An antibody Fv against a Panagrolaimus BTB domain-containing protein

The surface our antibody covers on this Panagrolaimus BTB domain-containing protein runs from an acidic loop, across helices bearing tyrosine and methionine, to a loop near the chain's end. Every structure and binding effect here is a computed estimate, awaiting experimental confirmation.

The target: MGSGMKEAVENRIYIDDFTFEAVKLVIEYLYERNIRNKINEENAYELLHFADKYDVRGLKHVLQDVLMQKITVPNVCMFANMSITSNAHELRECCICFLLKCVGKSVIADVQALDDEISCEVGRRSLL

The starting Fv, our first baseline: VH: QVQLQESGPGLVAPSQSLSITCTVSGFSLTDYDVNWVRQPPGKGLEWLGMIWYNGRKYYNSALKSRLSISKDNSKSQVFLKMNSLHTDDTARYYCARDRHRSLEYWGQGTTVTVSS VL: DIVLTQSPASLSASVGETVTITCRASGNVAGPLAWYQQKQGKSPQLLVYYASNLADGVPSRFSGSGSGTQYSLKINSLQPDDFGSYYCQHRYPRATFGGGTKLEIK

A model of the two together, with the target as the first chain:
């Protein structure tokens, strides 16, 4: 994360594609502040999208680390879907593994909302 | 000043293909995503798909086998193609750009009638 | 994919009344939820983004609320210009519109 990326994000502080709150957290990350305890279900989608859009790979890794620790039965389909739209491969894998453990044990209320790529992969792995 | 304008064929025969161009101004296609939405007469809005700033594409899962979205960043144009048209594809077709991950900037739309 | 169910599908109200339109998601979502107004023959217009933020130029009598699977649009003191169709939209993982609510003058 070079100084050019920090300046580019700061010059985009009025990016109308993202909320001020999200851009503020990204700036905090780029100035090496710990933002892990500020990442939650409500801001994860936007932060992952930002990290993917502007190729902020360190941020994407931190976001995935935090979200993987927060996977639950109520949120796993939401997190799995985020992983597809934001190319979050570590989170995707973790969600698939979590879903596999749920097969036959837990009711996943959001399974009909699950991205086809994820549901197909869970189905494929369940036959192995 | 952000603007989007759709241009399409008006009347198309069934089984043919539909091609619509969205010409944008006031922003770069390398910075923003563009969405396609349609509305059949008297009915609700239906999202068709989107193309991201980086060229990644997402489609309505019910329609994805018939849809293709592409763009030319240098011409500020986004393209929608739909194959194997049915009369049910008669609709007003819109392109729209995001602001705050919501569709704030819409074109005026272009009406496409699929009829023999 | 997430399905958005709007209620009611049609609503009649008088000028000056307060109305609430609801949007229920088929799954727990935390992504952006938006509300749009559409007058007949016009492009949709954004009213609310991220569930509760008013778009530029939208009167303060409009307000959005909700989280998770339950969202609402409230219109205080209806004006003649408020009649039309209203749609919710969620953008996760793909954009999805609700079925719409037609608000008609009583």
């Amino acid at each position: 994360m070079g100084s050019g990326m920090k300046e580019a994000v700061e010059n985009r502080i009025y990016i109308d594609d993202f909320t001020f709150e999200a851009v503020k957290l990204v700036i905090e990350y780029l100035y090496e502040r710990n933002i892990r305890n500020k990442i939650n279900e409500e801001n994860a989608y936007e932060l992952l999208h930002f990290a993917d859009k502007y190729d902020v790979r360190g941020l994407k890794h931190v976001l995935q680390d935090v979200l993987m620790q927060k996977i639950t039965v109520p949120n796993v389909c939401m997190f799995a879907n985020m992983s597809i739209t934001s190319n979050a491969h570590e989170l995707r894998e973790c969600c698939i593994c979590f879903l596999l453990k749920c097969v036959g044990k837990s009711v996943i209320a959001d399974v009909q909302a699950l991205d086809d790529e994820i549901s197909c992969e869970v189905g494929r792995r369940s036959l192995l | 000043q952000v603007q989007l304008q759709e241009s399409g064929p008006g009347l198309v025969a069934p089984s043919q293909s539909l091609s619509i161009t969205c010409t944008v101004s006031g922003f770069s296609l390398t910075d923003y995503d563009v969405n396609w939405v349609r509305q059949p007469p008297g009915k609700g809005l239906e999202w068709l798909g989107m193309i991201w700033y980086n060229g990644r594409k997402y489609y309505n899962s019910a329609l994805k086998s018939r849809l293709s979205i592409s763009k030319d960043n240098s011409k500020s144009q986004v393209f929608l193609k739909m194959n194997s048209l049915h009369t049910d594809d008669t609709a007003r077709y819109y392109c729209a750009r995001d602001r705050h991950r919501s569709l704030e900037y819409w074109g005026q739309g272009t009406t496409v009638t699929v009829s023999s | 994919d997430i399905v958005l169910t709007q209620s009611p599908a049609s609503l009649s109200a008088s000028v000056g009344e307060t109305v609430t339109i609801t949007c229920r998601a088929s799954g727990n979502v935390a992504g952006p939820l938006a509300w749009y107004q559409q007058k007949q023959g016009k492009s949709p217009q954004l009213l609310v983004y991220y569930a509760s933020n008013l778009a530029d130029g939208v009167p303060s009598r409009f307000s959005g609320s909700g989280s998770g699977t339950q969202y609402s649009l409230k219109i205080n003191s209806l004006q003649p210009d408020d009649f039309g169709s209203y749609y919710c939209q969620h953008r996760y993982p793909r954009a999805t519109f609700g079925g719409g609510t037609k608000l008609e003058i009583k």

Numbering is sequential along each chain. Binder residues carry VH or VL; the others are the target's.

We begin with VL N to M at position 28 and A to V at position 30, where N28 hydrogen-bonds to D110 and A30 rests on M78. The mutant is predicted to perform like the baseline. VL V30 reaches Y45, M78 and M82, but the pose shifts and the D110 bond disappears, so gains may offset losses.

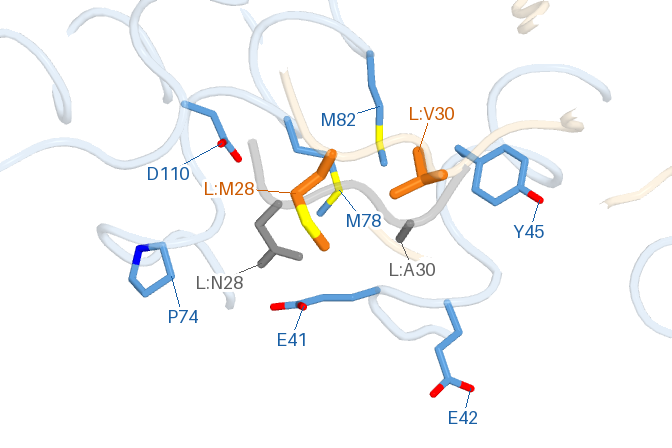
VL N28M and A30V near target Y45, M78, M82 and D110, with old side chains gray, new ones orange and target residues blue. Dashes in these pictures mark polar contacts in a single prediction; the text counts only contacts that most of the models share.

Next is VL R to M at position 91, which has a backbone hydrogen bond with Y45. Taken alone, this variant may well bind as tightly as the baseline. Methionine finds no lasting partner, suggesting that bond is dispensable.

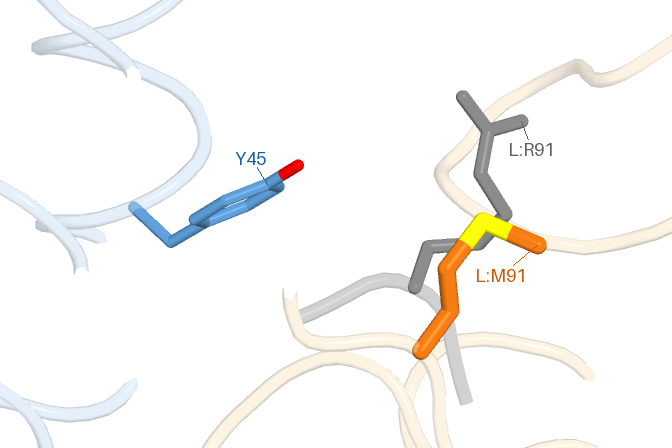
VL R91M beside target Y45.

Now VL Y to S at position 92, where tyrosine lies against Y45, M78, N81 and M82 and hydrogen-bonds to the last three's backbones. The takeaway is that predicted binding holds steady. Serine only grazes Y45 and T85; the contacts don't explain why losing so much costs so little.

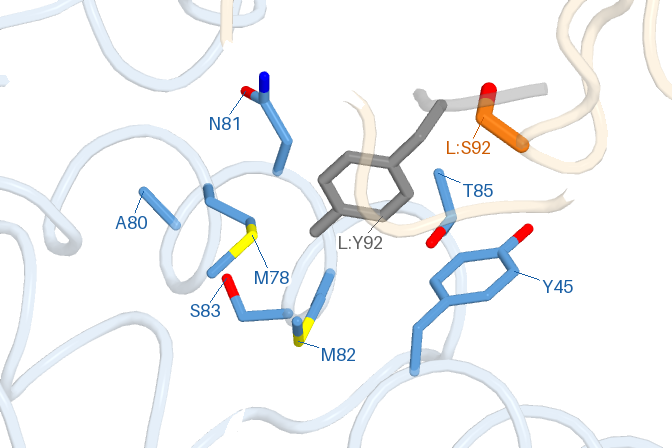
VL Y92S among target Y45, M78, N81, M82 and T85.

We pair VL A to V at position 30, against M78, with VL Y to K at position 50, against T19 and E46. This is predicted to be looser than the baseline. Valine again adds Y45 and M82, while lysine keeps only T19, forming no salt bridge with E46. Since valine was tolerated earlier, the missing ring is the likelier cause.

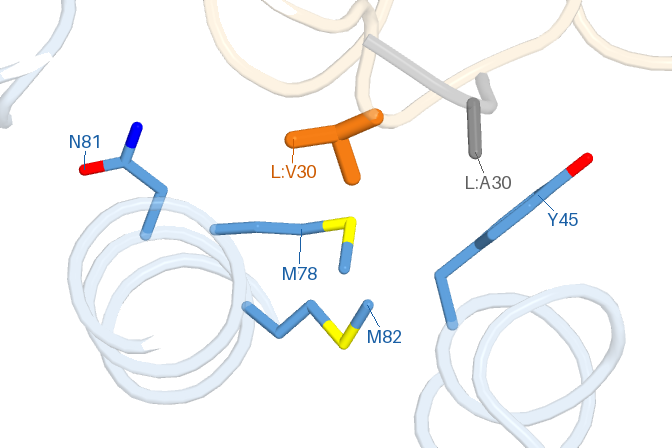
VL A30V near target Y45, M78 and M82, with the old binder laid onto the new pose.

Then come VH Y to W at position 53 and VL P to V at position 93. The tyrosine meets K53 and hydrogen-bonds to its backbone; the proline touches T85. By the modelling, the pair likely enhances binding greatly, and becomes our baseline. Tryptophan covers H49 and K53, and valine spans I84 and T85. Broader nonpolar contact may help, though neither substitution can claim sole credit.

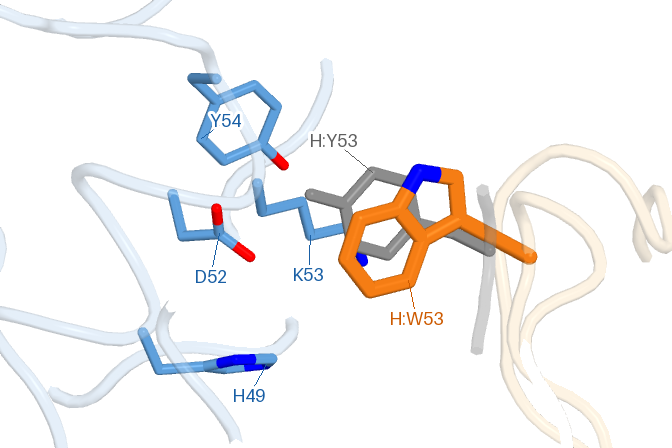
VH Y53W near target H49, D52, K53 and Y54.

Consider VH Y to I at position 32, a hydrogen-bond partner of D16. The mutant is computed to fall far short of the baseline. Isoleucine has no hydroxyl for the aspartate and makes no stable contact. Packing on H49 and F18 also disappears, so the tyrosine may support neighbouring loops.

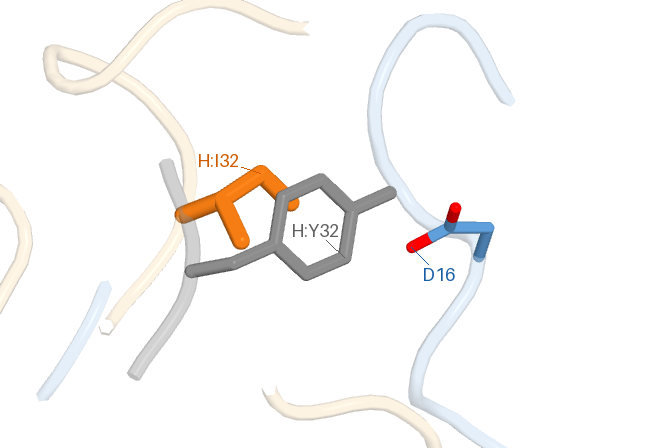
VH Y32I beside target D16.

We try VH W to Y at position 53, on H49 and K53, with VL A to L at position 30, which now only brushes the M78 area. This variant may well bind less tightly than the baseline, the prediction says. Tyrosine meets R12, K53 and Y54, and leucine meets M78. Meanwhile VH Y32 loses its D16 bond and VH D33 approaches the like-charged D17, either of which could hurt.

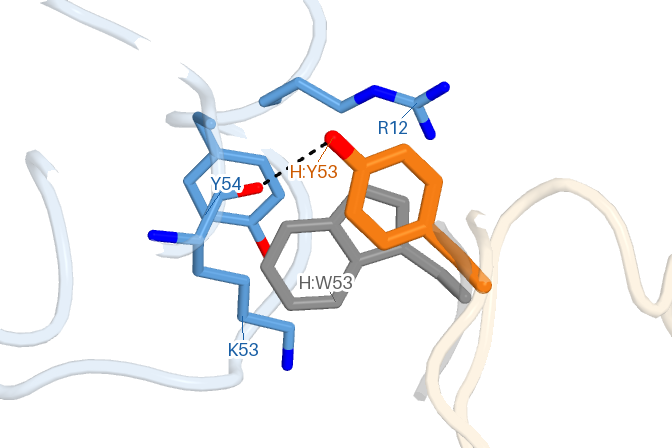
VH W53Y near target R12, K53 and Y54, with the old binder laid onto the new pose.

The same VH W to Y at position 53 now accompanies VL N to L at position 28, where asparagine hydrogen-bonds with P74 and D110. Here, predicted binding improves, and both substitutions carry forward. Tyrosine rests on K53, so tryptophan seems unnecessary there. Leucine keeps the backbone bond with D110 and settles against N75 and M78, plausibly suiting the greasy methionine.

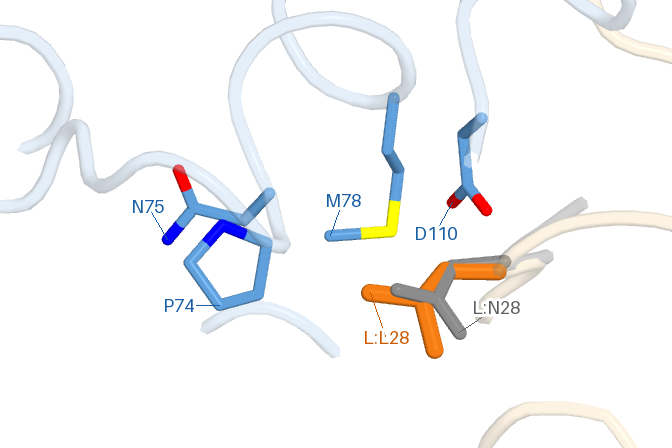
VL N28L near target P74, N75, M78 and D110.

Next are VH Y to F at position 53, on K53, and VL Y to V at position 92, spread across Y45, M78, N81 and M82. The prediction is probably much looser binding than the baseline's. The pose shifts, phenylalanine meets K53 and Y54, and valine touches just Y45 and T85. Lost packing could matter, but serine was tolerated at VL 92 earlier, so blame is uncertain.

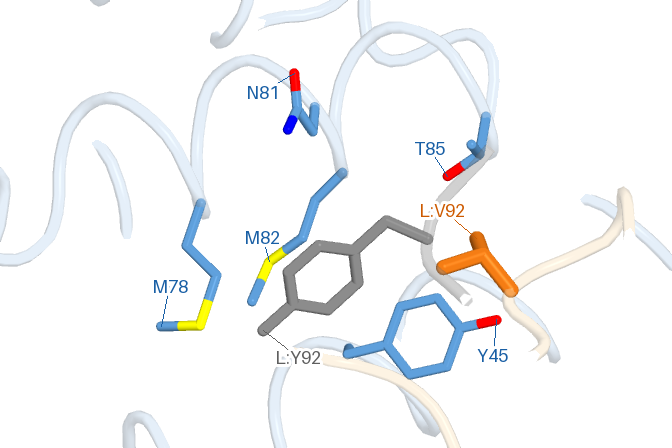
VL Y92V among target Y45, M78, N81, M82 and T85.

Against those same residues, we test VL Y to F at position 92 alone. According to the calculation, it likely leaves binding unchanged. The ring keeps its packing, suggesting that the hydroxyl adds little.

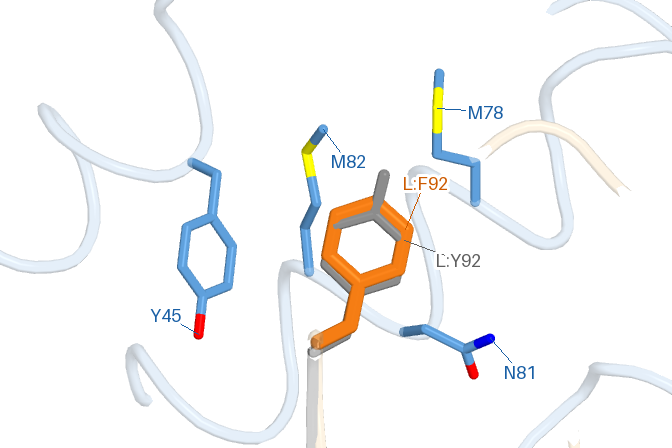
VL Y92F against target Y45, M78, N81 and M82.

Now VH R to L at position 99 joins VL V to F at position 93. Arginine forms a salt bridge with D16; valine touches I84, T85 and D115. The mutant is predicted to underperform the baseline badly. No reliable pose emerges, so lost charge pairing and an oversized ring remain guesses.

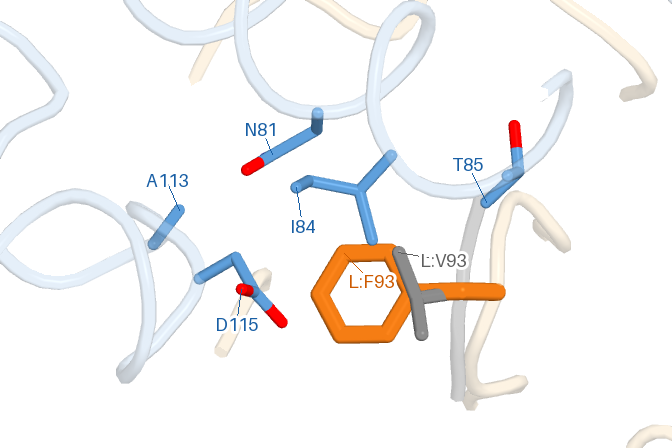
VL V93F near target I84, T85 and D115.

We turn to VH H to F at position 100, lying along D17, F18 and T19. On its own, this variant is expected to bind about as tightly as the baseline. Phenylalanine covers the same three residues without the backbone bond to D17, so either ring apparently serves.

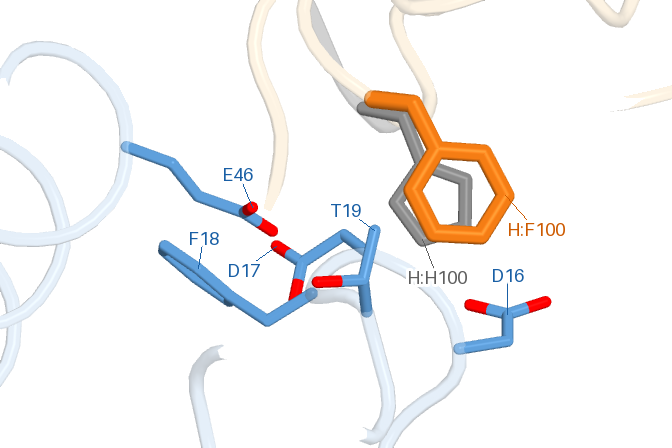
VH H100F along target D17, F18 and T19.

Take VH R to L at position 56 with VL L to N at position 28. Arginine pairs with D52 and hydrogen-bonds to the T85 backbone; leucine lies on N75 and M78. The upshot is that predicted binding deteriorates sharply. The complex cannot be placed with confidence. Earlier baselines managed with VL N28, which points tentatively to the lost arginine.

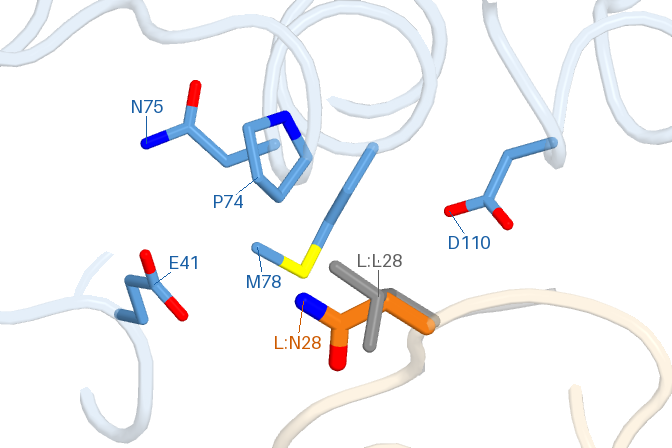
VL L28N near target N75, M78 and D110.

Then we have VL P to L at position 32, resting on Y45. This one is probably tighter than the baseline, by prediction, and we keep it. Leucine also lies on Y45, perhaps covering the ring better, and VL A30 regains M78, although backbone bonds with D110 and T85 are lost.

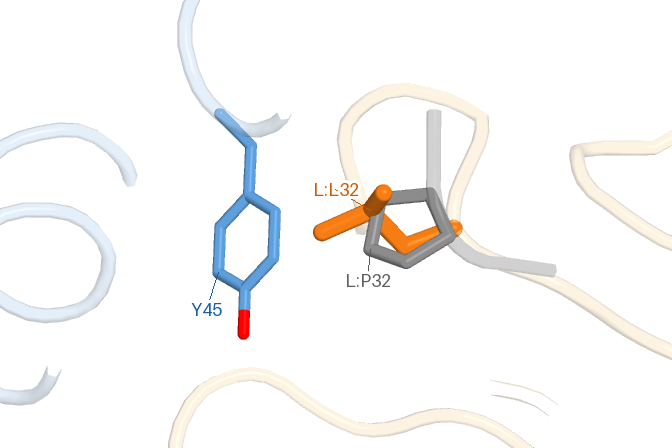
VL P32L against target Y45.

We combine VH R to E at position 99, now against D17, with VL L to F at position 32, against Y45. From the modelling, this likely diminishes binding severely. Phenylalanine reaches Y45 and E46, glutamate lands beside D16, and the pose shifts. Charge repulsion is a natural explanation, though the larger ring may contribute.

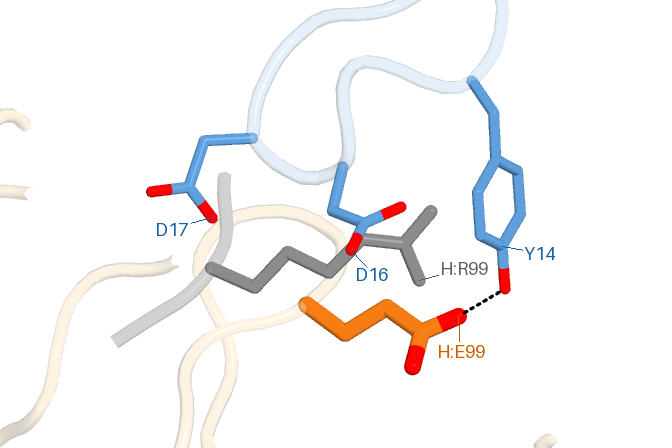
VH R99E near target Y14, D16 and D17.

The best design overall therefore carries VL L28, L32 and V93, with VH back at its starting sequence. It is predicted to bind far better than the start, with a confidently modelled interface.

Its sequence: VH: QVQLQESGPGLVAPSQSLSITCTVSGFSLTDYDVNWVRQPPGKGLEWLGMIWYNGRKYYNSALKSRLSISKDNSKSQVFLKMNSLHTDDTARYYCARDRHRSLEYWGQGTTVTVSS VL: DIVLTQSPASLSASVGETVTITCRASGLVAGLLAWYQQKQGKSPQLLVYYASNLADGVPSRFSGSGSGTQYSLKINSLQPDDFGSYYCQHRYVRATFGGGTKLEIK

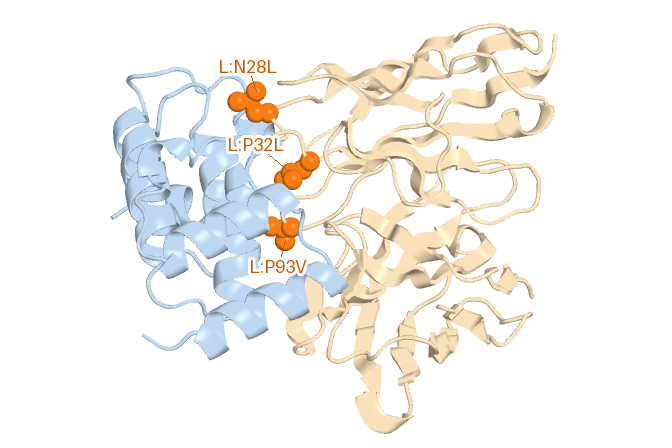
The final complex, target pale blue and binder pale orange, with side chains that differ from the start as orange spheres.

So what does this target want? The predictions favor medium-sized aliphatic side chains on VL: leucine at 28 for N75 and M78, leucine at 32 for Y45, and valine at 93 for I84 and T85. Only VL L32 was tested alone. Tyrosine or phenylalanine at VL 92 covers the same region, though serine was tolerated.

Toward the acidic residues, they favor keeping VH R56 by D52, VH R99 by D16 and D17, and VL Y50 over E46, all on evidence from paired substitutions. VH 53 and 100 accept more than one kind of ring. They most directly disfavor isoleucine in place of VH Y32 and, less certainly, negative charge at VH 99 and phenylalanine at VL 32 or 93.